Substitutions in an antibody Fv directed at pyruvate synthase

The target was pyruvate synthase, or possibly a single domain of that enzyme. The site was a largely helical surface with a few adjoining loop residues, where hydrophobic side chains lay among charged and polar ones.

Target sequence: MYEIIIYGRGGQGAKIGGEIIAKSALLEGKFIQAFPEYGPERRGAPTTAFVRISDKEIRIHEPIKKPDCVIVLDDSVLEQIQYKNCVGIVNTKNKKKIFKKTWCIDANKLSYDIFGRVIPNTVMMGGFVKATSKIKLDSLLSVIKNIFGRKYNKEITDKNIELVKRGFNEITEINSQQNN

Starting Fv: VH: EVQLQQSGPELVQPGASVKISCKTSGYPFIYYTIHWVKQSHGKSLEWIGGIDNGEGATSYKQSFKDKATLTVDKSSSTAYMELNSLTSEDSAVYYCATFVLEYWGQGTLVTVSA VL: DILLTQSPAILSVSPGERVSFSCRASQSIGDNLHWFQQRINGSPRLLIEYDTILASGIPSRFSGSGSGTDFTLTINSVESEDIADYYCQQNMGMLSTFGSGTKLEIK

The predicted pose of the binder on its target:
């Protein structure tokens, strides 16, 4: 069983990220769960999605408390994340070791440069593949084509494919604290 | 610029084994899977199986579980398929391809002579 | 296992005609249906992903439609370079499967 929590801000960023990972694993023939955090929204709380990936049927439905991996779509939520004894995939310009194993990328800048908007989600999915190898890059790219190609034109779809590839290629593991 | 280069044609005797190579370039090998497809003369494409280039995990069509063995060599970015106990029914063109079948090798003709 | 049935086995048309290829799945596969072209002595070439999404570098005269169990590949105006075998393929679940193929001929 591999357990992932995705933290973000705003409406659908974490949920869409969870769906992308789950669909990729499902395409590879694995069992999956993807669901949002249940309960009333709280002031200042991050938007949260839970993902489970397994080679066997998944019979639990509880929220994830001790994930194997945390994906942080917005670094403003970092101080609200309690469990850090795992792999962290962090969207931040302030690259420093925060999790037991920390991977960082400035997905806001990268997505703005390519797409003209801050859309970090697909960049961070590429980074997740690089850091964990829990889903294959082929599977991720195929799912991106499916999700975006059904709703949008070829140009938008191709840009999201580029965002994934850039995230995969440019994310870096942080082995020590970094300043400026 | 993804390229899959397969080894050349094989002429083999019944009962022998053959090992086909599929060398990849242009993408990070360990983050991909390689799939193998059989095409007998004048017939449809038949999926054989796939291999995770990073972890080496394999999946096979049931009819090929005792026929084919898939392996990888990470250092050379090369996938292999070994076919054992060859019969005339194994004479075919064999392709390697990426998971979503977007990129294909050129095919390897295997001929099992009587 | 999921069976894909292609019909007809052979399509014979004149240049410029519209042609349609049928693929039927033995159970619902959603949109997990892909189309391939194979020219004589060539490797298969991806045309359409996920039922309707045109693959990179494929001319716009190719299109896909359908869902669930019934799928159609269409060439709006056939060109001589379109002489080939056409296959549908699904990859839902643990096993990939191909249809039997449809041969396109030019009169």
């Amino acid at each position: 069983m591999y357990e992932i929590i995705i933290y973000g801000r705003g409406g659908q960023g974490a949920k869409i990220g969870g769906e992308i990972i789950a669909k990729s694993a499902l395409l590879e023939g694995k069992f999956i769960q993807a669901f949002p955090e249940y309960g009333p929204e709280r002031r200042g709380a991050p938007t949260t999605a839970f993902v489970r990936i397994s080679d066997k049927e998944i019979r639990i439905h509880e929220p994830i408390k001790k994930p194997d991996c945390v994906i942080v779509l917005d670094d403003s939520v970092l101080e609200q994340i309690q469990y850090k004894n795992c792999v962290g995939i962090v969207n931040t310009k302030n690259k420093k070791k925060i999790f037991k194993k920390t991977w960082c990328i400035d997905a806001n800048k990268l997505s703005y440069d390519i797409f003209g908007r801050v859309i970090p989600n697909t960049v961070m999915m590429g980074g997740f593949v690089k850091a964990t190898s829990k889903i294959k890059l082929d599977s991720l790219l195929s799912v991106i084509k499916n999700i975006f190609g059904r709703k949008y034109n070829k140009e938008i779809t191709d840009k999201n494919i580029e965002l994934v590839k850039r995230g995969f290629n440019e994310i870096t593991e942080i082995n020590s604290q970094q300043n400026n | 610029e993804v390229q899959l280069q397969q080894s050349g044609p094989e002429l083999v005797q019944p009962g022998a084994s053959v090992k086909i190579s599929c060398k990849t370039s242009g993408y990070p090998f360990i983050y991909y899977t390689i799939h193998w497809v059989k095409q007998s003369h004048g017939k449809s494409l038949e999926w054989i199986g796939g291999i995770d280039n990073g972890e080496g995990a394999t999946s096979y069509k049931q009819s090929f579980k005792d026929k084919a063995t898939l392996t990888v060599d990470k250092s050379s970015s090369t996938a292999y398929m070994e076919l054992n106990s060859l019969t005339s029914e194994d004479s075919a063109v064999y392709y390697c391809a990426t998971f979503v079948l977007e990129y294909w090798g050129q095919g390897t003709l295997v001929t099992v002579s009587a | 296992d999921i069976l894909l049935t292609q019909s007809p086995a052979i399509l014979s048309v004149s240049p410029g005609e519209r042609v349609s290829f049928s693929c039927r799945a033995s159970q619902s596969i959603g949109d997990n249906l892909h189309w391939f072209q194979q020219r004589i002595n060539g490797s298969p070439r991806l045309l359409i992903e996920y039922d309707t999404i045109l693959a990179s570098g494929i001319p716009s005269r190719f299109s896909g439609s359908g869902s669930g169990t019934d799928f159609t590949l269409t060439i709006n105006s056939v060109e001589s370079e379109d002489i080939a075998d056409y296959y549908c393929q699904q990859n839902m679940g643990m096993l990939s499967t191909f249809g039997s193929g449809t041969k396109l001929e030019i009169k």

All structures and binding effects here were computed rather than measured, and may be mistaken. HC and LC mark the binder's heavy and light chains, and residues with neither label belong to the target. Numbering runs sequentially along each chain and follows no antibody scheme.

In the starting model, CDR-H1 lay against Val129, Lys130, Ser133, Phe168 and the stretch from Lys136 to Asp138, while CDR-H3 reached Leu27, Asp138 and Ser139. The light chain covered the helix from Ser142 to Arg150 and touched Gly29. Acidic side chains of the Fv faced Lys136, Lys145 and Arg150. Each variant was made from the best design so far, the incumbent, and compared with it.

1. The variant with phenylalanine in place of HC Tyr31 was predicted to be a weaker binder than the incumbent. This CDR-H1 tyrosine had rested against Val129, Lys130, Ser133 and Phe168, with a hydrogen bond from its hydroxyl to the Lys130 backbone and another from its main chain to that of Leu137. Phenylalanine lacks only the hydroxyl, which suggested that this group mattered, although the variant could not be placed reliably on the target.

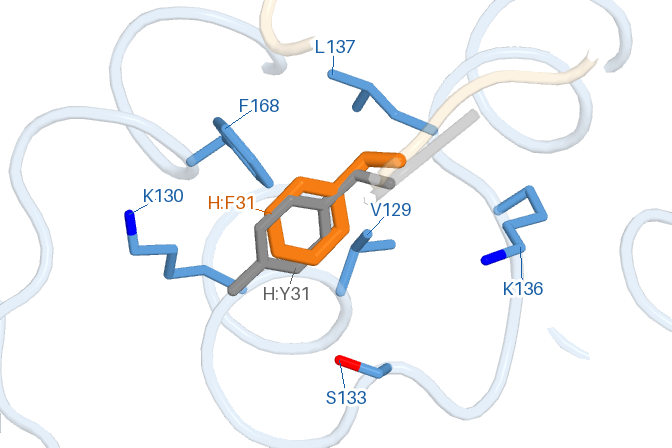
Phenylalanine in place of HC Tyr31, with the old side chain gray, the new one orange, and target residues including Lys130, Leu137 and Phe168 blue. Throughout, dashed lines are the polar contacts of just the one model drawn; only those that persist from model to model count as bonds in the text.

2. Carrying valine in place of HC Asp52, the binder was expected to attach far less firmly. The aspartate, in CDR-H2, had lain against Lys136 and formed a salt bridge with it. No dependable pose emerged for the variant, but valine cannot pair with a charge, and leaving the lysine without its partner was the likely cost.

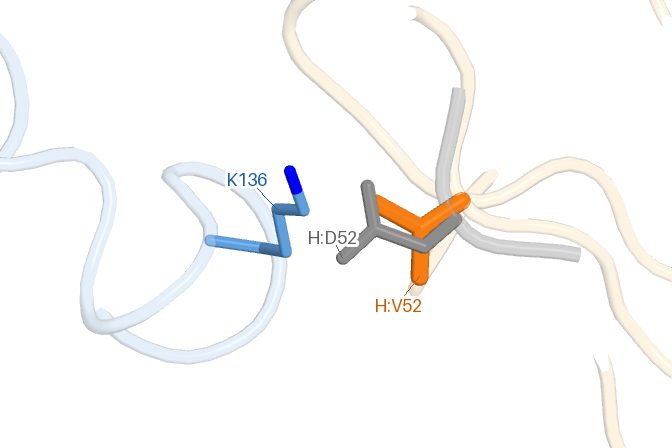
Valine in place of HC Asp52 beside Lys136, with the variant laid onto the earlier design's pose.

3. Putting methionine in place of HC Tyr31 made the modelled binding much weaker. The variant's position on the target was uncertain, so its contacts could not be read. Methionine is hydrophobic but offers neither a flat ring nor a hydroxyl, and hydrophobicity alone apparently did not satisfy this patch.

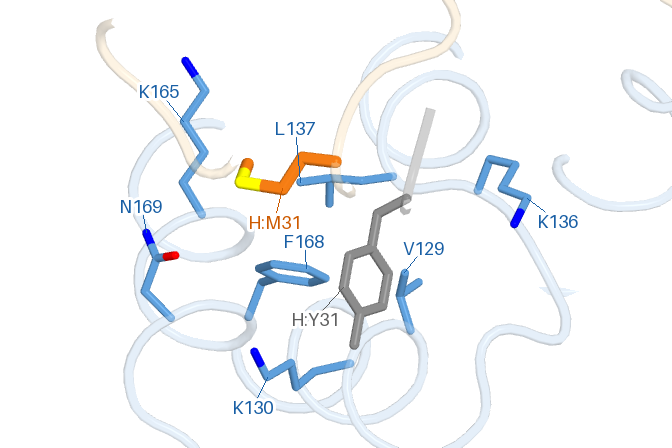
Methionine in place of HC Tyr31, with target residues including Val129, Lys130, Leu137 and Phe168.

4. The variant with threonine in place of LC Tyr50 was computed to be a weaker binder than the incumbent. From CDR-L2, the tyrosine had leaned on Ser142 and Asn146, a helical turn apart, and hydrogen-bonded to Ser142. Threonine retains a hydroxyl but was probably too short to span that turn, though there was no trustworthy model of the complex to confirm this.

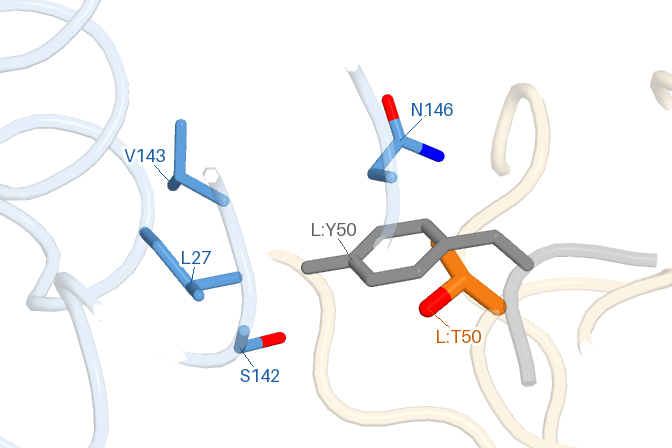
Threonine in place of LC Tyr50, with Leu27, Ser142, Val143 and Asn146.

5. With leucine in place of LC Asn91, the binder was predicted to attach far more firmly, and this variant replaced the starting design as incumbent. Old and new side chains alike only grazed Leu27, so direct contact explained little. Further along CDR-L3, however, LC Gly93 gained a main-chain hydrogen bond with the Leu27 backbone. The leucine may have acted by settling the loop into a more suitable shape.

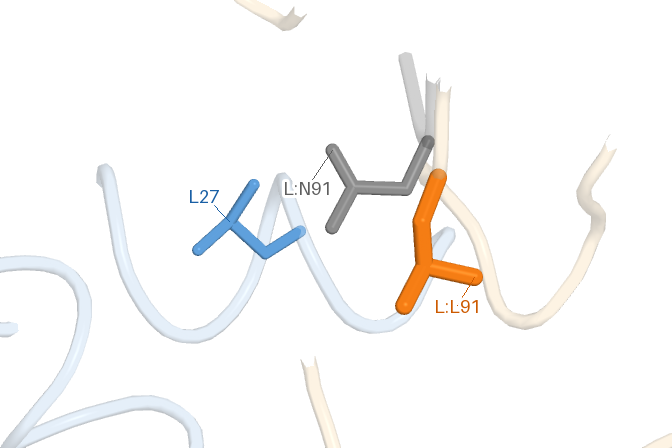
Leucine in place of LC Asn91, beside Leu27.

6. Adding glycine in place of LC Met94 was expected to tighten binding, and it was carried forward along with LC Leu91. The methionine had merely brushed Leu27 and Glu28, whereas the glycine formed a backbone-to-backbone hydrogen bond with Leu27. The equivalent bond from LC Gly93 disappeared, as did one between HC Thr33 and Asp138. Glycine permits backbone angles that other residues resist, and perhaps let CDR-L3 meet the target with less strain.

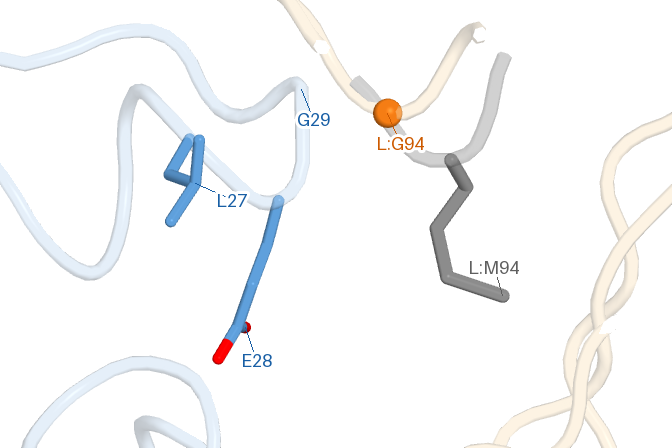
Glycine in place of LC Met94, with Leu27, Glu28 and Gly29.

7. The variant with glutamine in place of HC Thr33 and leucine in place of LC Gly94 was modelled as a much weaker binder than the incumbent. The threonine, in CDR-H1, had touched Lys136, and the glycine had bonded to the Leu27 backbone. Either larger side chain could have crowded its surroundings, but with simultaneous changes and no well-defined pose, the loss could not be assigned.

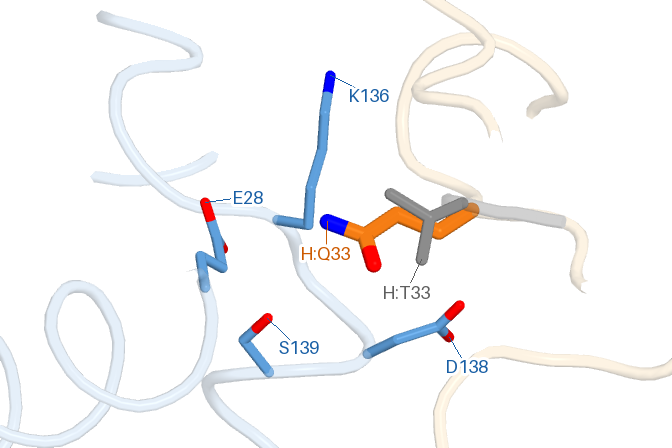
Glutamine in place of HC Thr33, with Glu28, Lys136, Asp138 and Ser139.

8. Carrying phenylalanine in place of HC Tyr27 and glutamate in place of LC Ile53, the binder was predicted to attach about as firmly as before, and the incumbent stayed. Neither ring at HC position 27 made lasting contact with the target. In CDR-L2, the glutamate kept the isoleucine's contact with Gly149 but not that with Asn146, while HC Phe99 drew away from Leu27 and Ser139. Those contacts were either worth little or offset by something the model did not reveal.

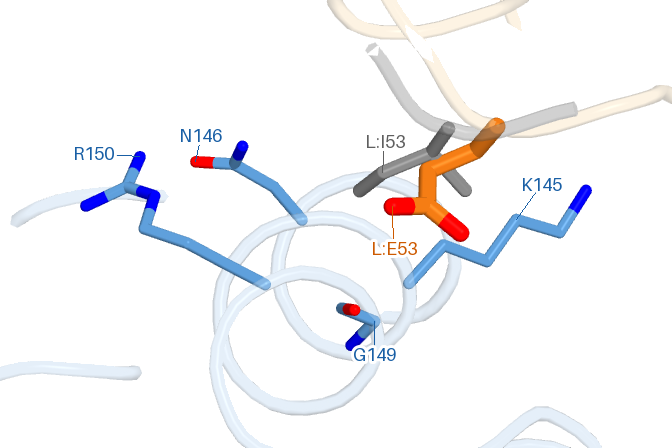
Glutamate in place of LC Ile53, with Lys145, Asn146, Gly149 and Arg150.

9. Introducing aspartate in place of HC Tyr32 made the computed binding far weaker. This CDR-H1 tyrosine had lain against Asp138. The variant could not be positioned with any certainty, but it exchanged a broad ring for a carboxylate next to an acidic target residue, so lost packing and charge repulsion were both plausible causes.

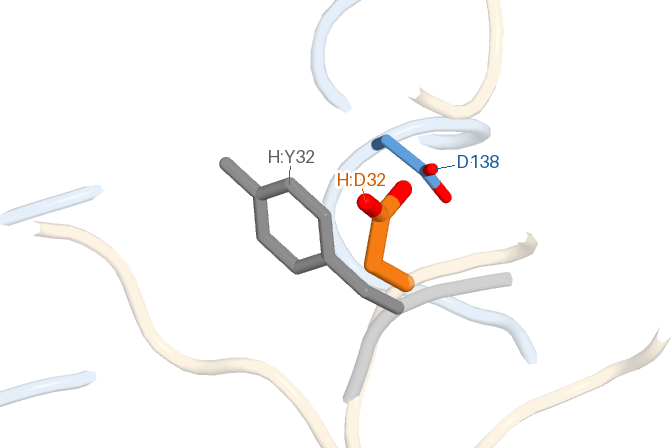
Aspartate in place of HC Tyr32 beside Asp138, with the variant laid onto the earlier design's pose.

10. The variant with aspartate in place of HC Glu55 and leucine in place of LC Gly94 was predicted to be a far weaker binder than the incumbent. Neither acid at HC position 55, in CDR-H2, engaged the target consistently. The leucine skimmed Leu27, Glu28 and Gly29 and lacked the glycine's backbone bond to Leu27. That loss offered a possible explanation, consistent with variant 7, but the leucine was never tested alone.

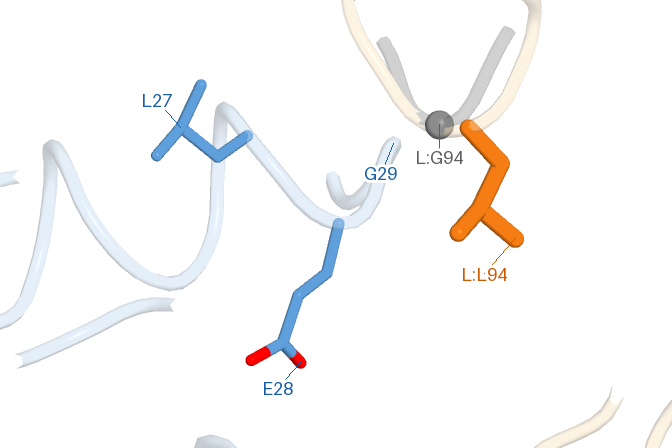
Leucine in place of LC Gly94, with Leu27, Glu28 and Gly29.

11. With threonine in place of HC Ile30 and serine in place of LC Asp31, the binder was expected to attach more firmly, and both substitutions entered the incumbent. HC position 30 kept its hydrogen bond to Lys136, which came from the binder's main chain. In CDR-L1, the aspartate's salt bridge with Arg150 and hydrogen bond to Asn146 gave way to a hydrogen bond from serine to Arg150. These contacts did not account for the gain, and neither substitution could be credited separately.

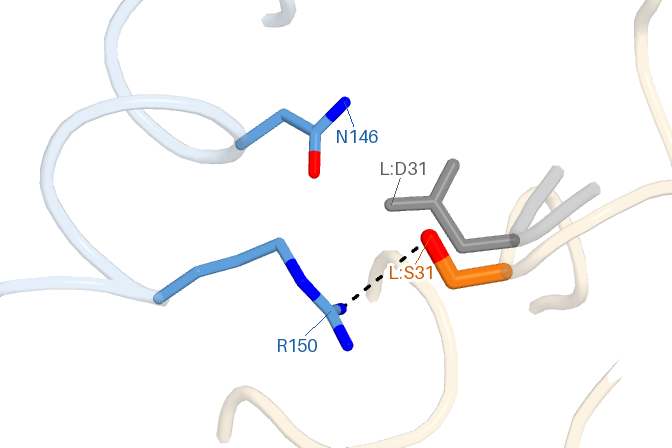
Serine in place of LC Asp31, with Asn146 and Arg150.

12. Adding phenylalanine in place of HC Tyr31 and threonine in place of LC Ile53 greatly weakened the predicted binding. The phenylalanine preserved the ring contacts and the main-chain bond with Leu137, but not the hydrogen bond to Lys130. The threonine lost touch with Gly149, the Fv shifted, and HC Thr33 and HC Val100 parted from Lys136 and Ser142, respectively. The missing hydroxyl probably contributed, given variant 1, but its share of this larger loss was unknown.

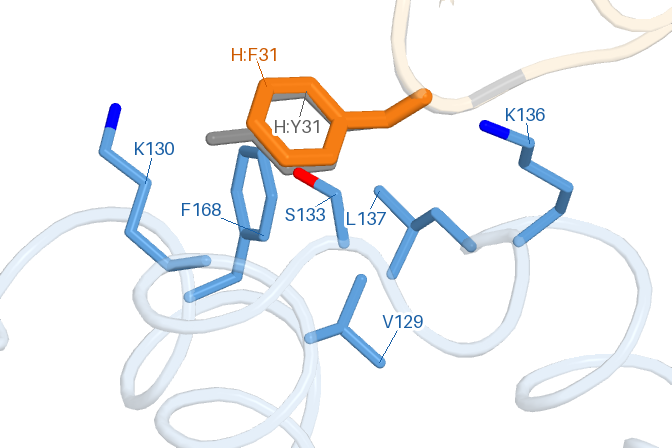
Phenylalanine in place of HC Tyr31, with target residues including Val129, Lys130, Ser133 and Phe168.

13. The variant with glycine in place of HC Glu102 was computed to be a much weaker binder than the incumbent. This CDR-H3 glutamate had formed a salt bridge with Lys145. Glycine removed the charge and may also have loosened the loop, and the variant's placement was too uncertain to distinguish these effects.

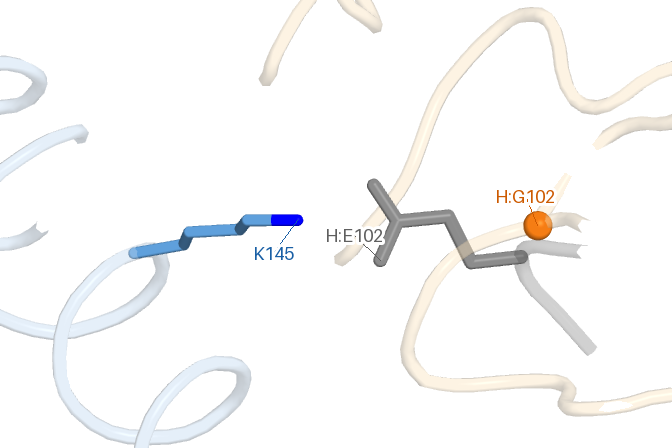
Glycine in place of HC Glu102 beside Lys145, with the variant laid onto the earlier design's pose.

14. Carrying serine in place of HC Phe99, the binder was predicted to attach less firmly. The CDR-H3 phenylalanine had nestled against Leu27, Glu28 and Ser139 while its backbone bonded to Asp138. Serine offered only a hydrogen bond to Asp138. Elsewhere, LC Ile53 gained contact with Asn146 and HC Thr33 left Lys136. A small polar side chain presumably left bare a surface that the ring had covered.

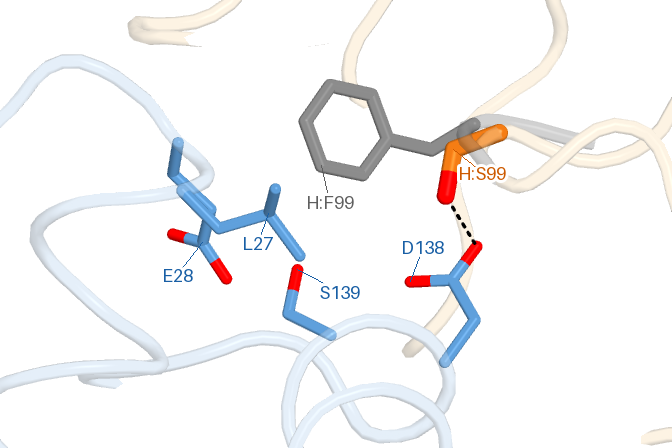
Serine in place of HC Phe99, with Leu27, Glu28, Asp138 and Ser139.

15. Putting asparagine in place of HC Tyr31 was expected to make binding far weaker. Asparagine held on to Phe168 and the Leu137 backbone but gave up Val129, Lys130 and Ser133. The disturbance seemed to spread, since HC Phe99 lost its Glu28 contact and its bond to Asp138, while HC Thr33 traded contact with Lys136 for a backbone bond to Asp138. The short amide apparently could not stand in for a hydroxyl carried at the end of a ring.

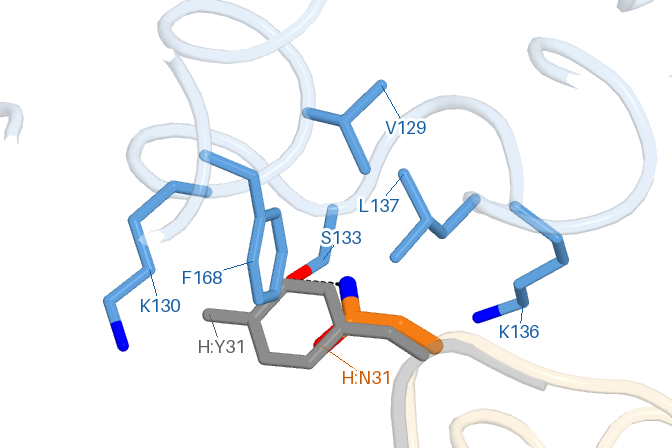
Asparagine in place of HC Tyr31, with target residues including Val129, Lys130, Leu137 and Phe168.

16. The variant with methionine in place of HC Phe99 and tyrosine in place of LC Ser31 was about equal to the incumbent in modelled binding, and was not kept. Methionine lay against Leu27, Asp138 and Ser139, without the earlier backbone bond, while HC Thr33 left Lys136 and hydrogen-bonded to Asp138. The tyrosine rested on Arg150, to which the serine had been bonded. Set beside variant 14, this suggested that hydrophobic bulk might suffice at HC position 99, although the paired substitutions could have offset each other.

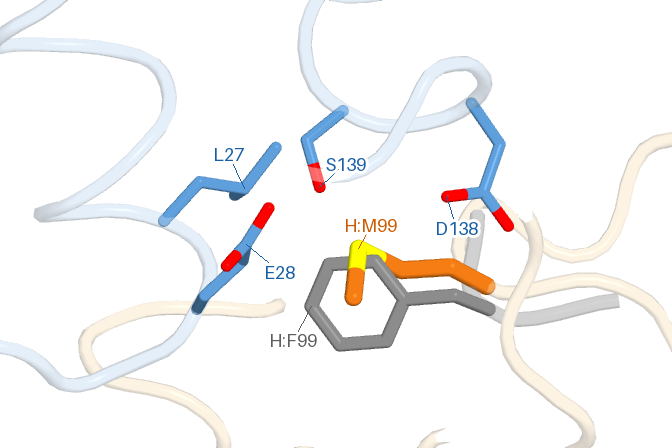
Methionine in place of HC Phe99, with Leu27, Glu28, Asp138 and Ser139.

17. With serine in place of HC Tyr31, the binder was predicted to attach less firmly. Like asparagine, serine retained only the Phe168 contact and the main-chain bond with Leu137, its hydroxyl presumably falling short of Lys130. LC Ile53 picked up Asn146, and LC Leu91 lost Leu27. The contacts did not make clear why serine cost less than methionine or asparagine.

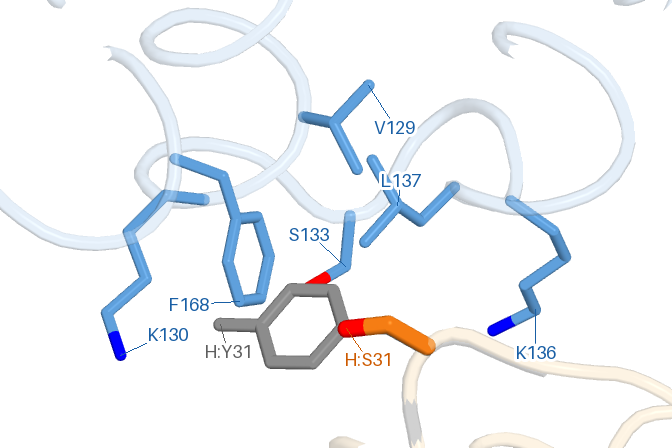
Serine in place of HC Tyr31, with target residues including Lys130, Ser133, Leu137 and Phe168.

The best design overall was variant 11, which had a confidently modelled interface and was predicted to bind far better than the starting Fv. It carried threonine in place of HC Ile30, serine in place of LC Asp31, leucine in place of LC Asn91 and glycine in place of LC Met94.

Final Fv: VH: EVQLQQSGPELVQPGASVKISCKTSGYPFTYYTIHWVKQSHGKSLEWIGGIDNGEGATSYKQSFKDKATLTVDKSSSTAYMELNSLTSEDSAVYYCATFVLEYWGQGTLVTVSA VL: DILLTQSPAILSVSPGERVSFSCRASQSIGSNLHWFQQRINGSPRLLIEYDTILASGIPSRFSGSGSGTDFTLTINSVESEDIADYYCQQLMGGLSTFGSGTKLEIK

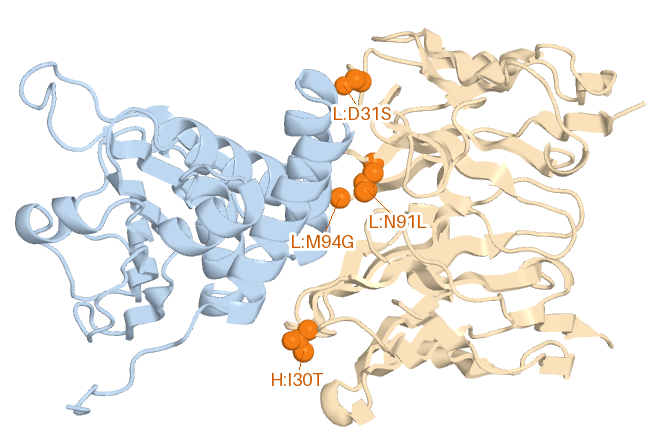
The whole final complex, with the target pale blue, the binder pale orange and the side chains that differ from the start as orange spheres.

Against this target, the predictions favored aromatic side chains laid across the site and acids paired with its lysines. Tyrosine at HC position 31 outdid every replacement tried, probably because it both covered the patch around Val129 and Phe168 and reached the Lys130 backbone. Tyrosine was also preferred at HC position 32, beside Asp138, and at LC position 50, over Ser142 and Asn146. HC position 99 called for a bulky hydrophobic group near Leu27, phenylalanine or perhaps methionine. HC Asp52 and HC Glu102 were worth keeping opposite Lys136 and Lys145, whereas the salt bridge to Arg150 was dispensable, at least when LC Ser31 came with HC Thr30.

The predicted gains traceable to single substitutions came from CDR-L3, where LC Leu91 and LC Gly94 were favored and the loop's backbone bonded to that of Leu27. The changes to avoid, by these predictions, were shrinking the interface aromatics, removing the acid at HC position 52 or 102, setting a negative charge beside Asp138 and, probably, returning a bulky side chain to LC position 94.